# Nanobody design against a bacterial carrier domain-containing protein

Target sequence: MTVREQISDYIRELTHEPVTDPSLNLFEAGLLTSLDVLDLISFLEETFRVSISEDDVNMESLGTMNGVVSLVERLRA

Starting nanobody, numbered sequentially along the chain: EVQLVESGGRLVRTGGSLRLSCAASGFTDSIRVTGWFRQAPGKEREVVAAISKSGRFTWHADFVKGRFTISRDNAKNTVYLQMNSLKPEDTAVYYCAAIASYDPYRRYIYWGQGTQVTVSS

Computed backbone of the complex, before any changes:
Amino acid sequence: MTVREQISDYIRELTHEPVTDPSLNLFEAGLLTSLDVLDLISFLEETFRVSISEDDVNMESLGTMNGVVSLVERLRA
Amino acid sequence: EVQLVESGGRLVRTGGSLRLSCAASGFTDSIRVTGWFRQAPGKEREVVAAISKSGRFTWHADFVKGRFTISRDNAKNTVYLQMNSLKPEDTAVYYCAAIASYDPYRRYIYWGQGTQVTVSS
Repeated sequence: MTVREQISDYIRELTHEPVTDPSLNLFEAGLLTSLDVLDLISFLEETFRVSISEDDVNMESLGTMNGVVSLVERLRA
Repeated sequence: EVQLVESGGRLVRTGGSLRLSCAASGFTDSIRVTGWFRQAPGKEREVVAAISKSGRFTWHADFVKGRFTISRDNAKNTVYLQMNSLKPEDTAVYYCAAIASYDPYRRYIYWGQGTQVTVSS
């Protein structure tokens, strides 16, 4: 499975529905809570074997599917 | 399976301090996030604070910022809530909860039984 496919499956579990707009900020839209964002960070580190720093964490990038995928691809590169 | 046991709740005076503990046992390596929730009589349960598995990321609700601090001791599999400057409005049953995953795409939520905090005038 691609990075995007794995993240998409995880986000569907959180929101209980598929995300059709990968640029929608799920946190600002009220679909993810602050707890969900913390869980997402842990999921990304475990699944993709990356280390996310405090500088990587911001709601503009971590709140969207595109932003999350881009972060993971950058850290694995 | 994860089990959570809260402790430390008691009666304290307004302005007092209290530390709650949440001890985890079982498949604790599966835990990704641990949080504290509270429920006052006649009100809905609300999240108070949360901490990531690594302890590097924390979150606190606005109504407790500056007063409550979540922390963890990984050697003891224990998460703490330090509660300072307590107010009567903080009177509630406090619950520990953990988000765990045994499958990278599925989450399970485990709850403790709760510990009563009562803040007197």

All structures and outcomes here are computed predictions, and none has been checked by experiment.

## Candidate 1: R106E/R107Y

Both swaps lie in the binder's CDR3. R106 only grazes target E13, while R107 rests against target L14 and forms salt bridges with D36 and D39.

The pair is predicted to be severely damaging, and the starting design remains the template. No reliable binding pose emerges. A likely cause is that an acidic patch loses its arginine partner while a new negative charge arrives next door.

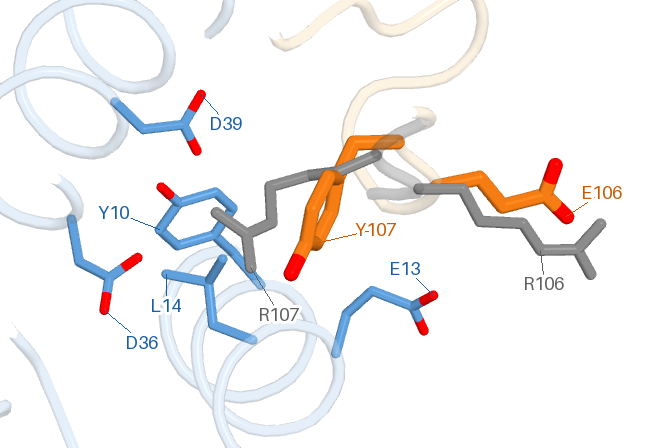
R107Y and R106E near target Y10, E13, L14, D36 and D39, with old side chains in gray, new ones in orange and target residues in blue. In every panel, a dashed line is a polar contact in that particular model; the description keeps to bonds found in a majority of the models.

## Candidate 2: P104R

P104, also in CDR3, makes only slight contact with target Y10 and F43.

Arginine ranks better here and enters the template. It lies against target F43 and T47, so the gain probably comes from a long side chain covering surface that proline hardly reaches. No new salt bridge appears.

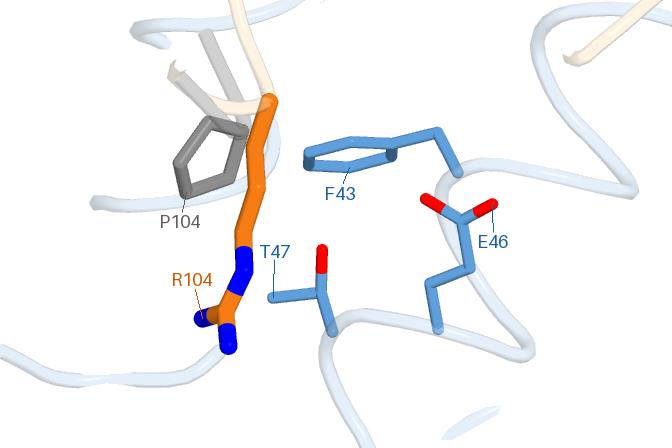
P104R beside target F43, E46 and T47.

## Candidate 3: S52A/R104K

In CDR2, S52 brushes target L38 and S42. In CDR3, R104 leans on target F43 and T47.

The combination is computed to be favorable, and both swaps are carried forward. K104 keeps the arginine's contacts, A52 settles against target L38, and binder K53 gains a backbone hydrogen bond to target S42. A methyl group plausibly suits the leucine better than a hydroxyl does, although either swap could supply the gain.

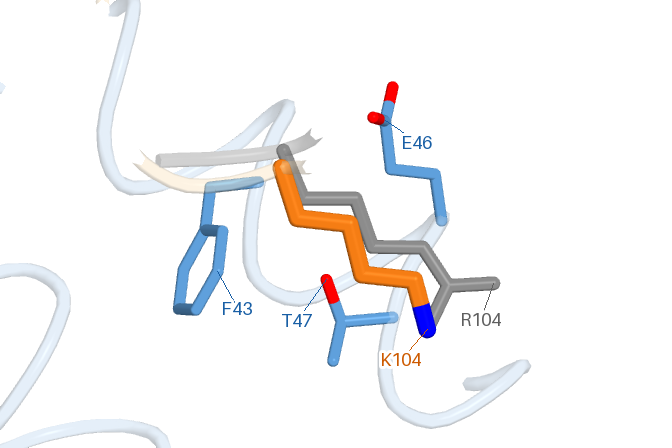
R104K beside target F43, E46 and T47.

## Candidate 4: K53A/Y105G

Besides its backbone bond, K53 in CDR2 forms a salt bridge with target E46. Y105 in CDR3 spreads across target D9, Y10, E13 and F43.

This candidate ranks far worse and is dropped. A53 has no lasting contact, and G105 merely skims target Y10 and E13. The interface also rearranges: binder R32, V33 and W59 pick up target Y10, L35 and F27, respectively, while binder R32, V47 and W59 lose interactions with target S42, L35 and S34. Removing a charge pair and an aromatic ring together may unsettle the pose.

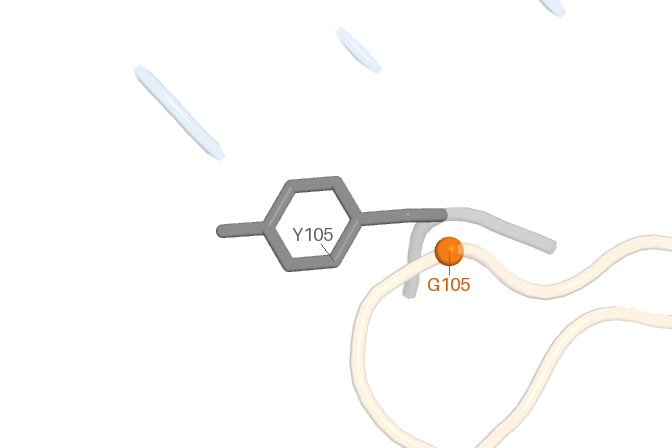
Y105G, with the old binder laid onto the new pose and no target residue near enough to draw.

## Candidate 5: Y105G/R106G

Glycines replace neighboring CDR3 residues: Y105, which covers target D9, Y10, E13 and F43, and R106, which grazes target E13.

The result is computed to be strongly unfavorable, so the template stands. G106 makes a backbone hydrogen bond to target E13, but G105 hardly reaches that residue, and binder K104 leaves target F43 and T47. Adjacent glycines may make the loop too flexible to hold its position.

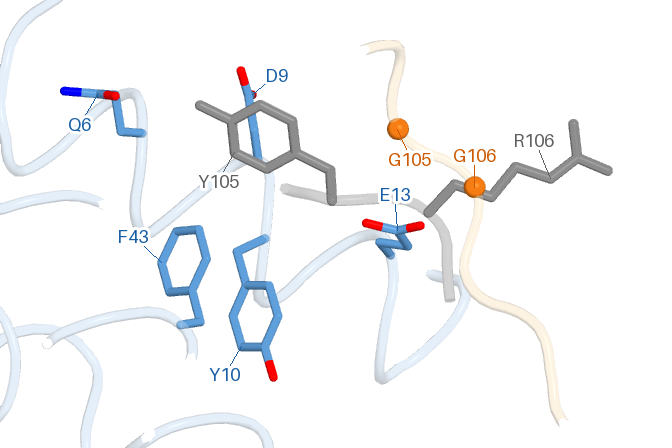
Y105G and R106G near target Q6, D9, Y10, E13 and F43.

## Candidate 6: R106G

Here the only side chain removed is that of binder R106, with its faint contact to target E13.

The swap is predicted to be harmful and is not kept. G106 makes no persistent contact. So small a change at the interface explains little, though arginine may help through loop shape or longer-range attraction to the acidic target.

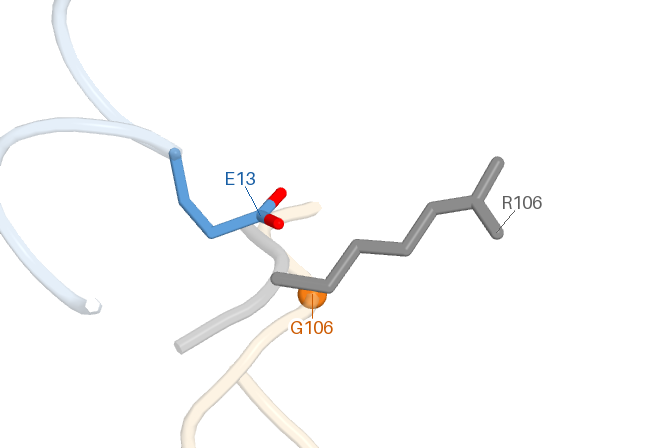
R106G beside target E13.

## Candidate 7: R56K/F57D/K104R/R107E

In CDR2, R56 pairs with target E45 and hydrogen-bonds to the I52 backbone, while F57 sits among target I41, I52, S53, E54 and V57. In CDR3, K104 meets target F43 and T47, and R107 engages target L14, D36 and D39.

The set ranks far worse, yields no dependable pose and is discarded. Charge repulsion is a reasonable guess, since the new carboxylates would face target E54, D36 and D39. The loss of the phenyl ring may add to the cost.

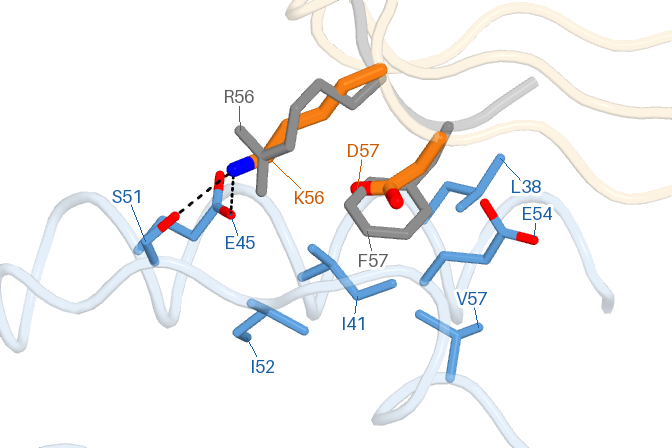
F57D and R56K with target L38, I41, E45, S51, I52, E54 and V57.

## Candidate 8: V33P/S54I

V33 in CDR1 nestles against target L38 and D39, and S54 in CDR2 just reaches target E45.

These swaps are predicted to be highly damaging, and neither is retained. The complex cannot be modelled with confidence, so there are no new contacts to interpret. Proline might distort the CDR1 backbone, or the branched isoleucine might crowd CDR2.

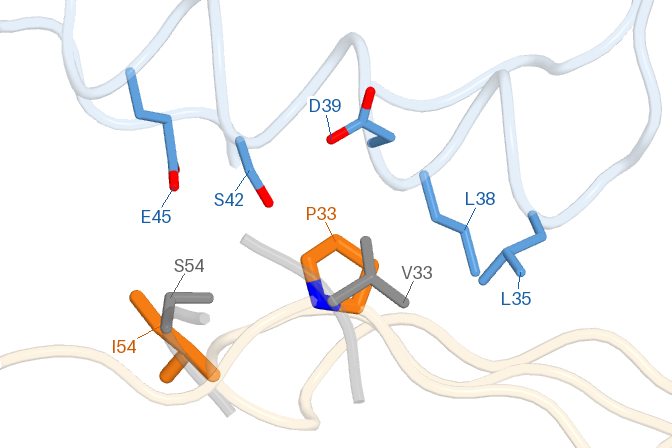
V33P and S54I with target L35, L38, D39, S42 and E45.

## Candidate 9: V33Y/K104A/R106Y/R107D

Binder V33 contacts target L38 and D39. In CDR3, K104 rests on target F43 and T47, R106 brushes target E13, and R107 bridges to target D36 and D39 beside L14.

The candidate is computed to be very unfavorable and leaves the template unchanged. Again no credible pose is found, as with the earlier replacements of R107. That pattern suggests its salt bridges matter, but each case includes other swaps, and tyrosine may simply be too large for position 33.

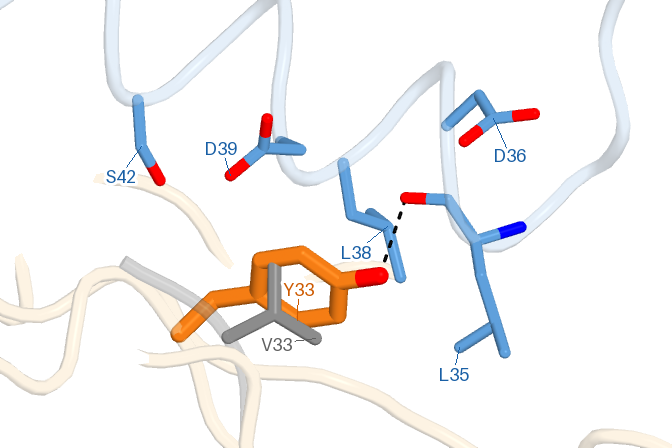
V33Y with target L35, D36, L38, D39 and S42.

## Candidate 10: R32G/S54W/R56N/F57L

R32 in CDR1 forms a salt bridge with target D39, bonds to S42 through the backbone and lies along F43. In CDR2, S54 grazes target E45, R56 holds target E45 and I52, and F57 covers the target patch around I41 and V57.

Together the swaps are predicted to be very harmful, and all are dropped. The binder's placement is too uncertain to read. Losing the partners of target D39 and E45, along with aromatic packing, probably removes too much support at once.

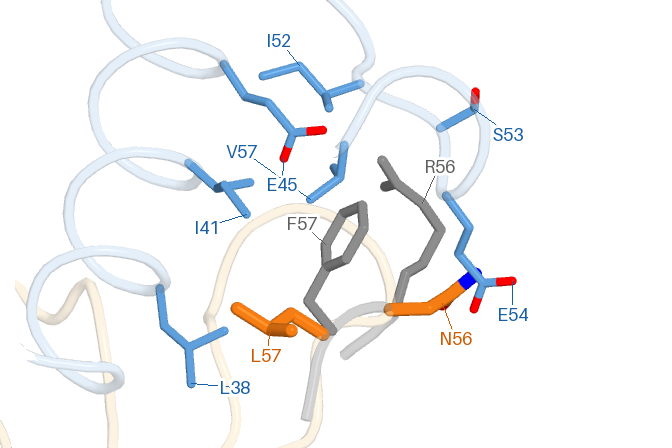
F57L and R56N, with the variant laid onto the earlier design's pose, near target L38, I41, E45, I52, S53, E54 and V57.

## Candidate 11: S101A/Y105G/Y108W/I109G

All four swaps fall in CDR3. Y105 lies across target D9, Y10, E13 and F43, whereas binder S101, Y108 and I109 have no consistent contact with the target.

This combination is predicted to be advantageous and becomes the template. A101 and G109 stay off the target, G105 brushes target H16, and W108 lightly meets target L35. Binder W59 gains packing against target L38, while binder A50 leaves target L35 and binder K104 leaves target F43 and T47.

These contacts do not readily explain the gain. Y105G also appears in candidates 4 and 5, so its effect may depend on the accompanying swaps, which here perhaps let the loop settle differently.

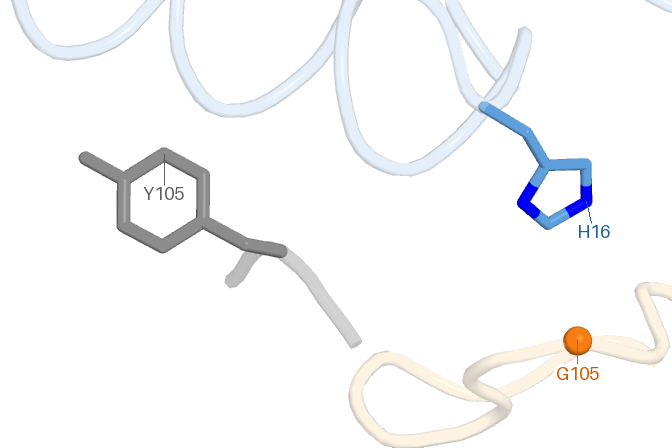
Y105G near target H16, with the old binder laid onto the new pose.

## Candidate 12: V33A/K53R

Binder V33 fits against target L38 and D39. Binder K53 lies along target E46, forms a salt bridge with it and makes a backbone bond to target S42.

The pair ranks worse and is set aside. R53 preserves the salt bridge and backbone bond but not the packing on E46. A33 only skims target L38, although binder A52 now presses against that leucine. A looser fit at either swapped position could account for the decline.

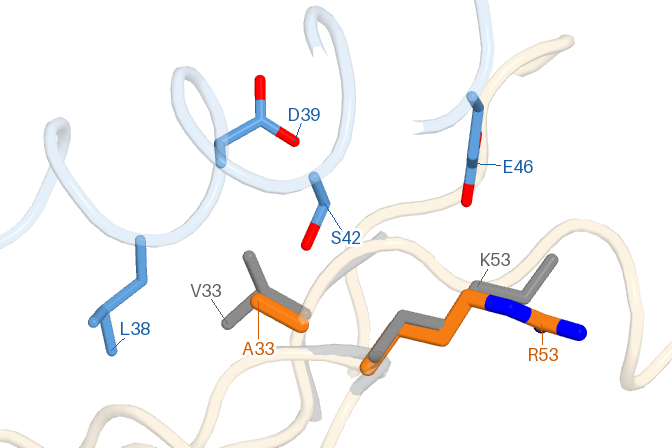
K53R and V33A with target L38, D39, S42 and E46.

## Candidate 13: R32N

In the template, R32 of CDR1 pairs with target D39, rests on S42 and F43, and makes a backbone hydrogen bond to S42.

Asparagine is computed to be unfavorable, so arginine stays. N32 keeps the target S42 contacts and hydrogen-bonds to D39, and binder A52 gains packing on target L38. However, the salt bridge and the F43 contact disappear. This isolated swap suggests that the position benefits from arginine's charge, its reach, or both.

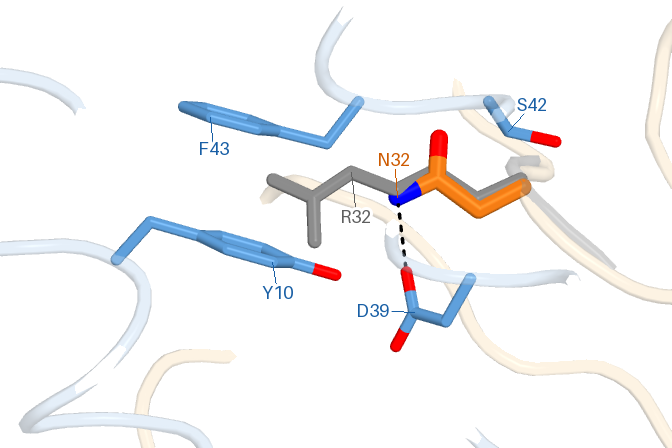
R32N with target Y10, D39, S42 and F43.

## Candidate 14: A52S/K53G

In CDR2, A52 lightly touches target L38 and S42, while K53 engages target E46 and S42.

The swaps are predicted to be damaging and are not adopted. S52 touches the same residues as alanine, but G53 loses the salt bridge, packing and backbone bond, keeping only a trace of contact with target S42. The missing lysine is therefore the likelier cause.

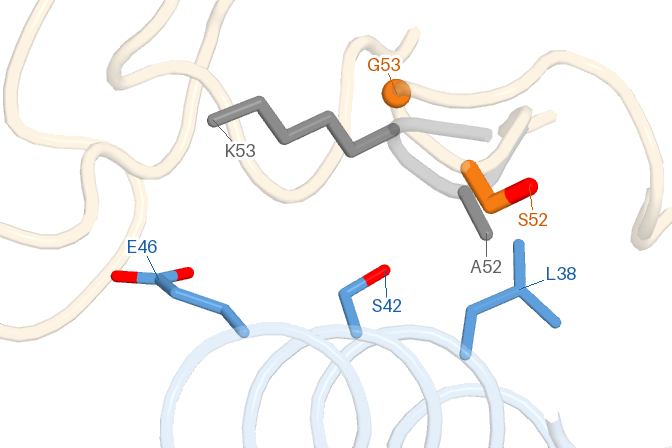
K53G and A52S with target L38, S42 and E46.

## Candidate 15: A52N/K53G/A101R/G105D

Binder A52 grazes target L38 and S42, and binder K53 holds target E46 and S42. In CDR3, A101 has no stable contact and G105 brushes target H16.

This candidate ranks far below the template, which is retained. N52 skims target L38, I41 and S42, G53 hardly meets target S42, and D105 finds no partner. R101 reaches target E46 and binder R32 forms a salt bridge with it, yet these apparently fail to offset the lost lysine or the added negative charge near an acidic surface.

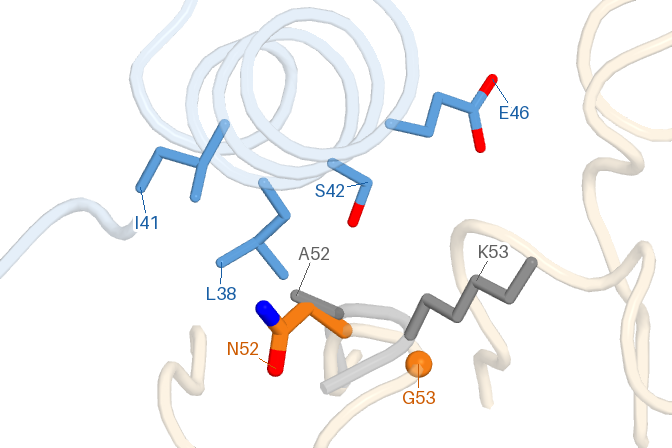
K53G and A52N with target L38, I41, S42 and E46.

## Candidate 16: G105A/W108M

Both CDR3 residues make only glancing contact, G105 with target H16 and W108 with target L35.

The pair is computed to be strongly unfavorable and is rejected. A105 has no lasting contact, M108 still grazes target L35, and binder W59 loses its packing on target L38. The drop is larger than these changes would suggest. Glycine may permit a particular loop shape, or tryptophan may indirectly support W59.

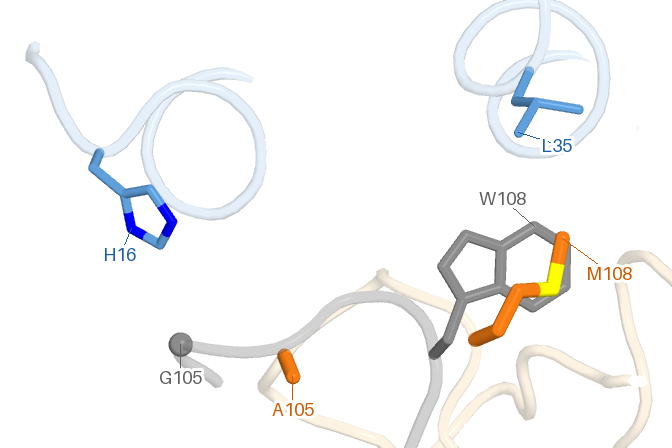
W108M and G105A with target H16 and L35.

## The best design and what the predictions favor

The best design is candidate 11: EVQLVESGGRLVRTGGSLRLSCAASGFTDSIRVTGWFRQAPGKEREVVAAIAKSGRFTWHADFVKGRFTISRDNAKNTVYLQMNSLKPEDTAVYYCAAIAAYDKGRRWGYWGQGTQVTVSS

It carries S52A/S101A/P104K/Y105G/Y108W/I109G, ranks far better than the start and has a confidently predicted interface.

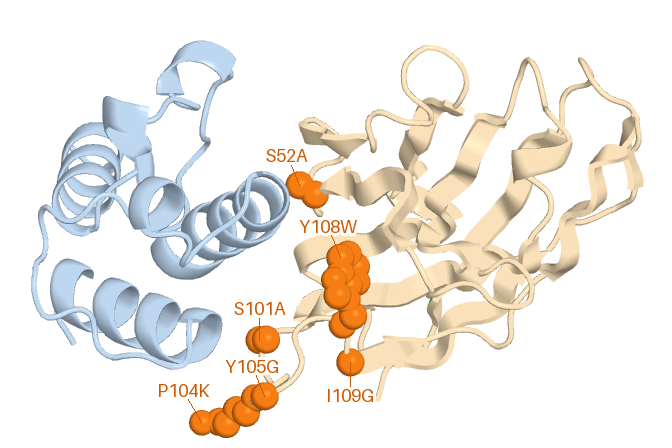
The whole final complex, with the target in pale blue, the binder in pale orange and side chains that differ from the start as orange spheres.

The predictions favor a binder that meets this target's acidic helical residues with long, positive side chains. Binder R32 pairs with target D39, K53 with target E46, R56 with target E45, and R107 with target D36. The evidence is cleanest for R32, because the others are changed only in combination.

Hydrophobic packing completes the modelled interface. Binder V33, framework V47 and W59 together cover target L35 and L38, with W59 also hydrogen-bonding to target S34. The ring of binder F57 lies on target I41, S53, E54 and V57. The predictions also favor a small residue at binder position 52, and the CDR3 set A101, G105, W108 and G109 kept together despite its sparse contacts.

The changes to avoid are those that accompany poorer predictions: removing the paired positive charges or R106, adding acidic residues to CDR2 or CDR3, and replacing V33 with a smaller, bulkier or backbone-constraining residue.